# Antibody variants against rat diazepam-binding inhibitor-like 5

The target was diazepam-binding inhibitor-like 5 from Rattus norvegicus.

Target sequence: MSQVEFEMACASLKQLKGPLSDQEKLLVYSFYKQATQGDCNIPVPPATDVKAKAKWEAWMVNKGMSKMDAMRIYIAKVEELKKNETC

Starting antibody Fv, numbered sequentially along each chain: VH: EVQLVQSGAEVKKPGASVKVSCKASGYTSTFSRIHWVRQAPGQGLEWIGGILTVAGYTKYRQKFQGRVTMTADTSTSTVYMELSSLRSEDTAVYYCARGSLESVKGSGFLALDVWGQGTLVTVSS VL: DVQVTQSPSSLSASVGDRVTITCRSSQSLLDSNGKNDLSWYLHKPGKAPQLLIYEGSNLQSGVPDRFSGSGSGTDFTLTISSLQPEDFATYYCMQFKGYILTFGQGTKVEIK

A model of the two together, with the target as the first chain:
């Protein structure tokens, strides 16, 4: 997988017309962070910040996944989301 | 309380395949990492592979590559491990285990904090 | 591949003894956050393994405080300060690297 393919997937995601579910948003976010930043390296957010905690957990669960594998999964997920859209 | 409940014992002939299930109950995250570990008689613990359930992302120990497949059904909170071309040395107790998500410092994910009860797979002619 | 080697492979001890078990990794287990990707497990025949220590030195909830872990990088030690009858078991260290887990060969602790 190349950086160009990853960047194209990022651009394609912005072009989607339908809303993503909360789960789809977290999944895409988590692999994007793993692909661009590697393993989660920020402190766990307070439990009272439910959205931040969910995003942190989604990224943290990818610990050990290579940036290349994260890019591959991200690209595949964006392609799946594109296929699920109707006119 | 999180629990992992595995399918029952199996008796197989050499060359056959076995598929063991691992169902999560209680509180579970949609971003679960499930690992499979076995112990053959007189042997230590051996990691087989693991799966990130939400993405179906798998990694297998090299010696099992090509013989093992792990899948997840997120709608039923169940993970499966299928081992093919069984040999007598595959006789073992097979465990599923969850990578921990709970840590004050946020790095306990690598520890296997919840284990299934084990599934005995016996391969005999 | 990361290798982990435990020592000793077995030992005999009496109730009340101090027991130490070592685990040595072929590569450093420090992650980018300065945490050690190493955990210790207890395993008895007929039962599922039980997590004792995570991140090299953190005691798992519900585990008695006679268990402790120490070390960093490549060299780690599990200590049982005063061995109890329920502690006769096989102990394993486990490392994580690249979604790959590796167990040590195990240390069997037997009653003398």

All structures and effects on binding described here were predicted by computation, not measured.

## 1. Heavy L52V and G106M, light F96D

Heavy L52 rested against target F31 and V61, while heavy G106 grazed target W56 and light F96 grazed target K63. Predicted binding was weaker, so the starting design remained the reference.

Heavy M106 and light D96 gained backbone hydrogen bonds to target V44 and K63, respectively. The shorter heavy V52 no longer reached target F31, a loss that may have outweighed them.

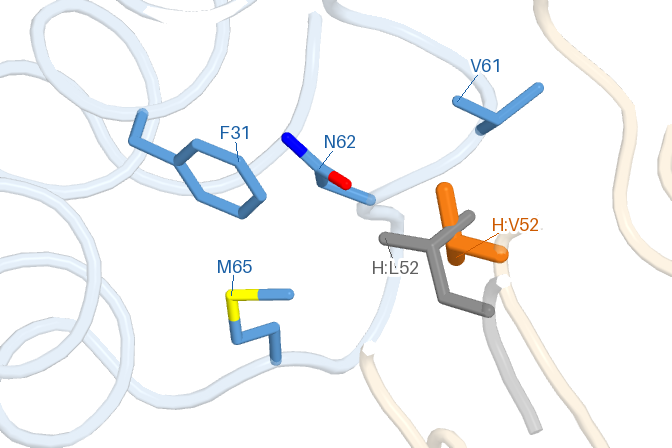
Heavy L52V near target F31 and V61, with the old side chain gray, the new one orange and target residues blue. In every panel, a dashed line is a polar contact in that particular model; the text follows the consensus of the predictions, so the two can differ.

## 2. Heavy T30H and Y57M, light F96H

Heavy T30 hydrogen-bonded to target Q23, and light F96 brushed target K63. Heavy Y57 lay across target M65, D69 and I73, hydrogen-bonding to D69. The variant was predicted to destabilize the complex greatly and was dropped.

Both histidines preserved the earlier contacts, but heavy M57 retained only target I73. Losing the tyrosine's ring and hydroxyl was the likeliest cause.

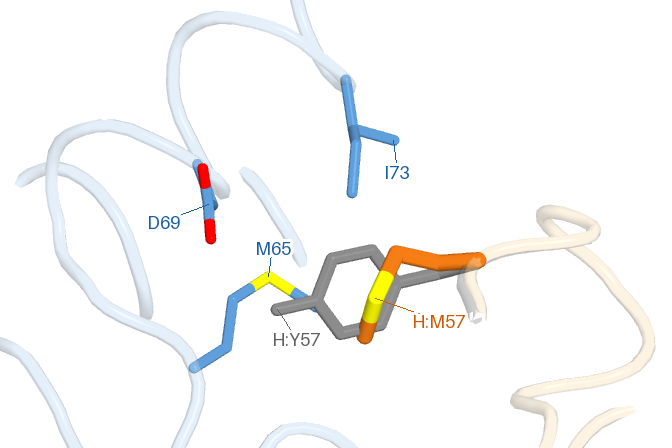
Heavy Y57M beside target M65, D69 and I73.

## 3. Heavy T53S, L101R and F109V, light Y99F

Heavy T53 had no stable contact, heavy L101 and F109 met target V61, and light Y99 covered target K63, G64 and M65. Predicted binding was essentially unchanged, and the reference stood.

Heavy R101 formed a salt bridge with target E57, and heavy V109 contacted target M60 and V61. Light F99 lost most of the tyrosine's packing, possibly cancelling those gains.

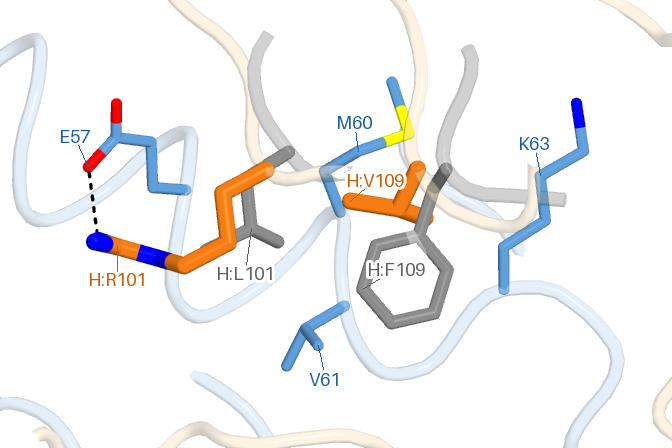
Heavy F109V and L101R with target E57, M60 and V61.

## 4. Heavy T30Y, F31R and G106Y

Heavy T30 bonded to target Q23, heavy F31 nestled among target L26, L27, A58 and V61, and heavy G106 skimmed target W56. The variant was expected to bind about equally well and was not kept.

Heavy R31 exchanged hydrophobic packing for a salt bridge to target E57. Heavy Y106 may have compensated by contacting target W56 and M60 and hydrogen-bonding to K63.

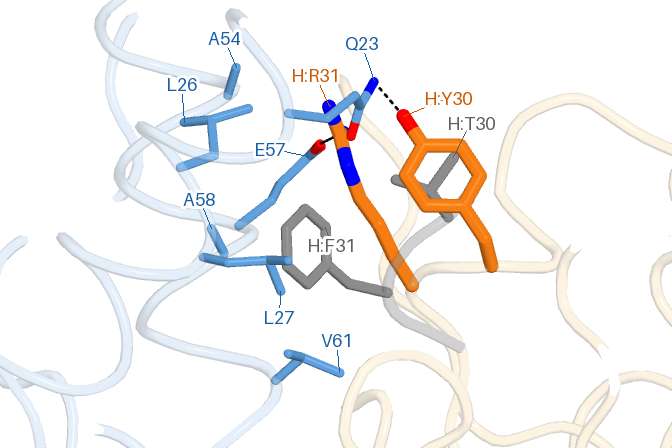
Heavy F31R and T30Y near target Q23, L26, L27 and E57.

## 5. Light Y99W

Light Y99 lay along the target loop at K63, G64 and M65. This single substitution was predicted to strengthen binding slightly and entered the reference.

Light W99 packed against only target G64 and M65. Its broader ring probably covered the loop better where glycine left the backbone accessible.

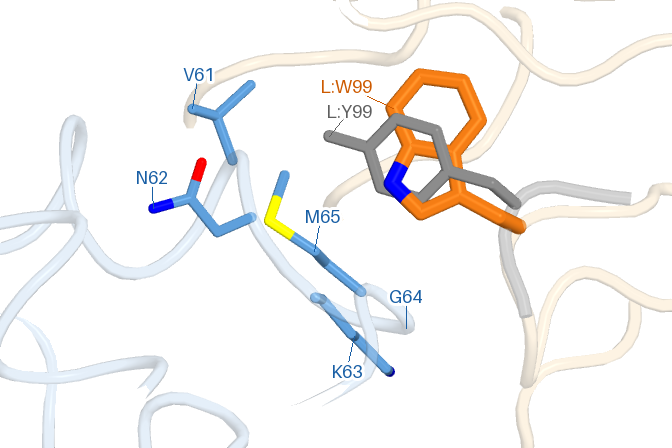
Light Y99W alongside target K63, G64 and M65.

## 6. Heavy L101I, S103Y and F109V

In the new reference, heavy L101 contacted target V61, heavy F109 met target W56 and M60, and heavy S103 had no lasting partner. Predicted binding hardly changed, so the reference stayed.

Heavy I101 reached target W56, E57 and M60, while heavy Y103 engaged target V44, K53, W56 and E57. The smaller heavy V109 gave up most of its predecessor's packing, which, with losses elsewhere, perhaps offset these gains.

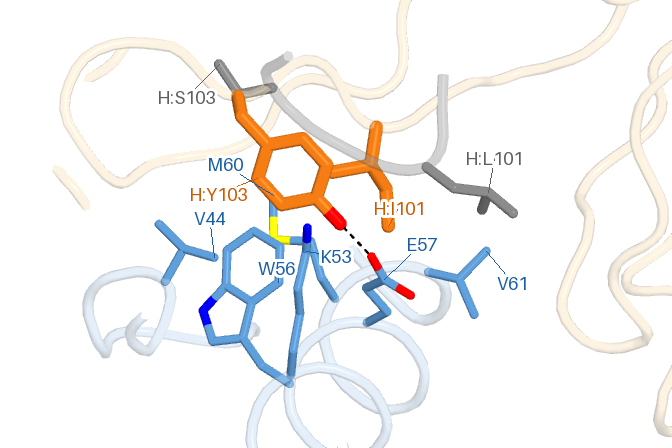
Heavy L101I and S103Y among target V44, K53, W56, E57 and M60.

## 7. Heavy S32H and K105D, light W99F and I100Q

Light W99 covered target G64 and M65, and heavy S32 grazed target V61. Neither heavy K105 nor light I100 consistently touched the target. Predicted binding was reduced, and the variant was set aside.

Light F99 only skimmed the loop, and heavy R33 lost its hydrogen bond to the target V61 backbone. The smaller ring plausibly loosened this region.

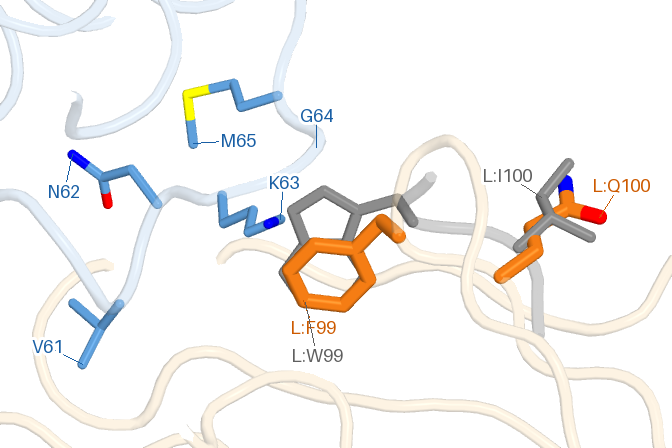
Light W99F and I100Q near target V61 through M65.

## 8. Heavy G99L and F109V, light S32I and F96S

Heavy G99 lacked a stable contact, whereas heavy F109 pressed against target W56 and M60. Light S32 and F96 brushed target D39 and K63, respectively. Expected to be a slightly stronger binder, this variant became the reference.

Of the new residues, only light I32 made a persistent contact, against target N41. That packing may have helped, though indirect effects on loop shape were also possible.

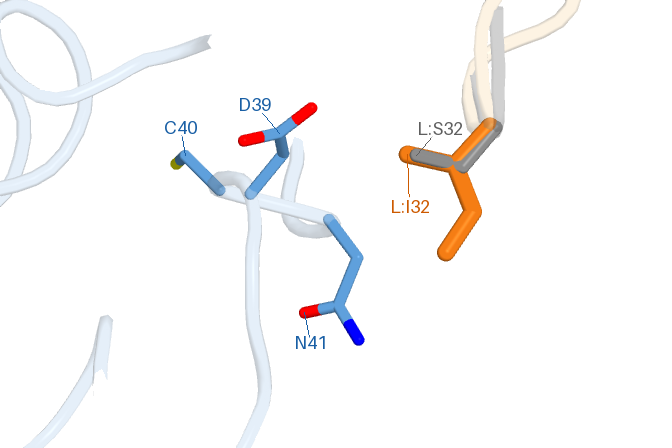
Light S32I beside target D39, C40 and N41.

## 9. Heavy T30S and L101Y, light W99V

Heavy T30 bonded to target Q23, heavy L101 touched target M60 and V61, and light W99 covered target G64 and M65. The substitutions were predicted to weaken binding and were discarded.

Heavy S30 and light V99 kept the same partners, while heavy Y101 met target E57 and V61. The contacts offered no clear explanation, although valine presumably buried less surface than tryptophan.

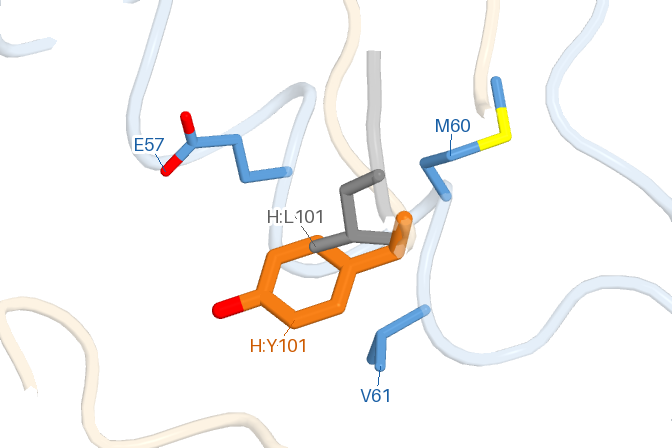
Heavy L101Y with target E57, M60 and V61.

## 10. Light D31N

Light D31 packed against target K63 and formed a salt bridge with it. Predicted binding stayed about level, and the aspartate was retained.

Neutral light N31 scarcely reached the lysine, but light S96 gained a backbone hydrogen bond to it. Since light D37 also paired with target K63, this one salt bridge appeared dispensable.

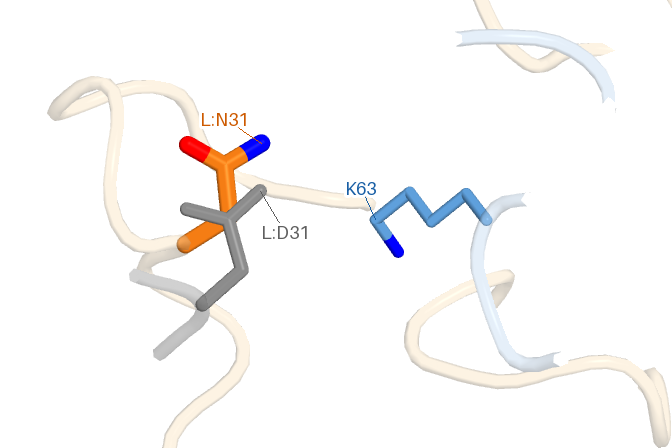
Light D31N next to target K63.

## 11. Light G98N

Light G98 made glancing contact with target G64. The substitution left predicted binding practically unchanged and was not adopted.

Light N98 likewise only grazed that glycine, suggesting that the added amide found no useful partner.

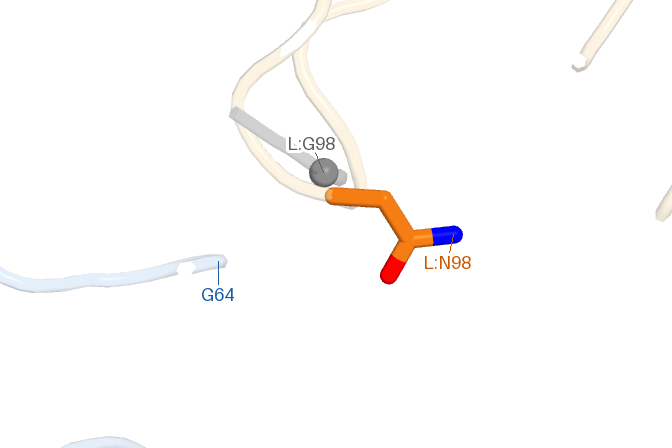
Light G98N near target G64.

## 12. Heavy S103Y, S107G and D113A

None of the three original residues had a persistent target contact. Predicted binding was improved, and all three substitutions were carried forward.

Heavy Y103 settled against target V44, K53 and W56 and hydrogen-bonded to E57. Heavy G107 brushed target V44 and W56, while heavy A113 remained unengaged. The tyrosine seemed the likeliest contributor, but it was never tested alone, and variant 6 had included it without a net gain.

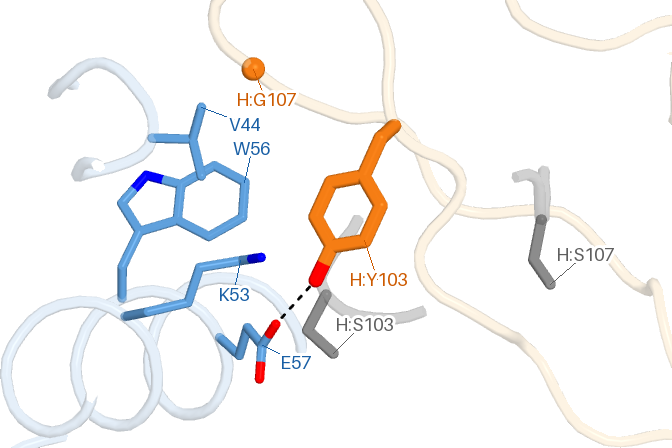
Heavy S103Y and S107G with target V44, K53, W56 and E57, the old binder superimposed on the new pose.

## 13. Heavy T30I and L101I, light L30I

Heavy T30 touched and hydrogen-bonded to target Q23, heavy L101 now met target W56, E57 and M60, and light L30 had no regular partner. Predicted binding was slightly stronger, making this the reference.

Heavy I30 kept the packing without the hydrogen bond, and heavy I101 kept the same neighbors. The contacts did not explain the gain, which may have reflected subtler shape matching.

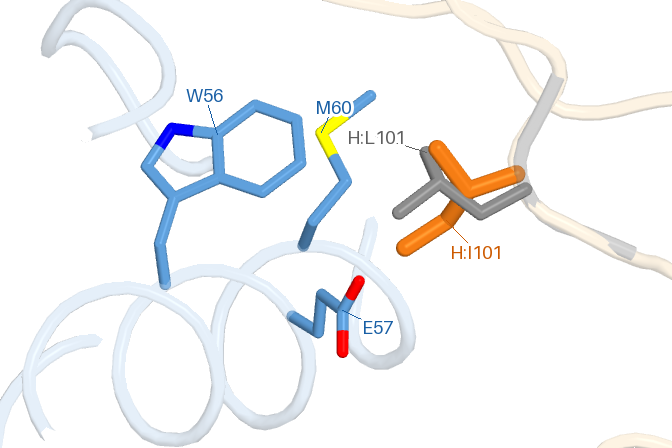
Heavy L101I against target W56, E57 and M60.

## 14. Heavy Y57R, I101K and Y103L

Heavy Y57 engaged target M65, D69 and I73, while heavy I101 and Y103 together covered target V44, K53, W56, E57 and M60. The variant was expected to be a much weaker binder and was rejected.

Heavy R57 formed a salt bridge with target D69, but heavy K59 lost its own. Heavy K101 made no lasting contact, and heavy L103 met only target W56 and M60. Disrupting two packed patches together probably accounted for the drop.

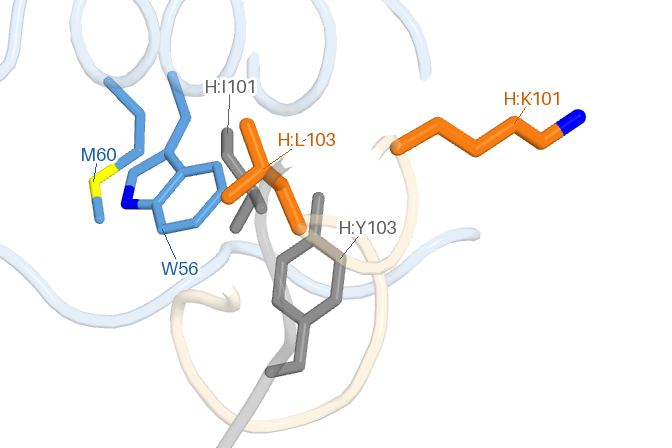
Heavy Y103L and I101K near target W56 and M60, the old binder overlaid on the new pose.

## What the target wants from a binder

Variant 13 was the best overall, with far stronger predicted binding than the start. It carried heavy T30I, G99L, L101I, S103Y, S107G, F109V and D113A, plus light L30I, S32I, F96S and Y99W.

Final sequence: VH: EVQLVQSGAEVKKPGASVKVSCKASGYTSIFSRIHWVRQAPGQGLEWIGGILTVAGYTKYRQKFQGRVTMTADTSTSTVYMELSSLRSEDTAVYYCARLSIEYVKGGGVLALAVWGQGTLVTVSS VL: DVQVTQSPSSLSASVGDRVTITCRSSQSLIDINGKNDLSWYLHKPGKAPQLLIYEGSNLQSGVPDRFSGSGSGTDFTLTISSLQPEDFATYYCMQSKGWILTFGQGTKVEIK

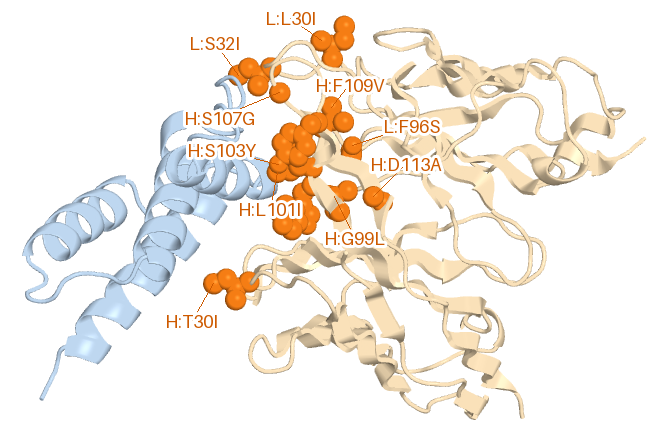
The final complex, with the target pale blue, the binder pale orange and side chains differing from the start as orange spheres.

The predictions favored three aromatic side chains: tyrosine at heavy 57 for target M65, D69 and I73, tyrosine at heavy 103 for target V44, K53, W56 and E57, and tryptophan at light 99 for target G64 and M65. Each tyrosine combined packing with a hydrogen bond to an acidic residue, though only the tryptophan's benefit was isolated.

Around these, the favored design placed hydrophobic heavy F31, L52, V54 and I101 on the target helices, and light I32 against target N41. Heavy R33 hydrogen-bonded to the target backbone, heavy K59 paired with target D69, and acidic light D31 and D37 met target K63, although light 31 tolerated asparagine.

The predictions disfavored combinations that replaced heavy Y57, shortened heavy L52 or shrank light W99. Variants that traded packing for a new salt bridge at best broke even.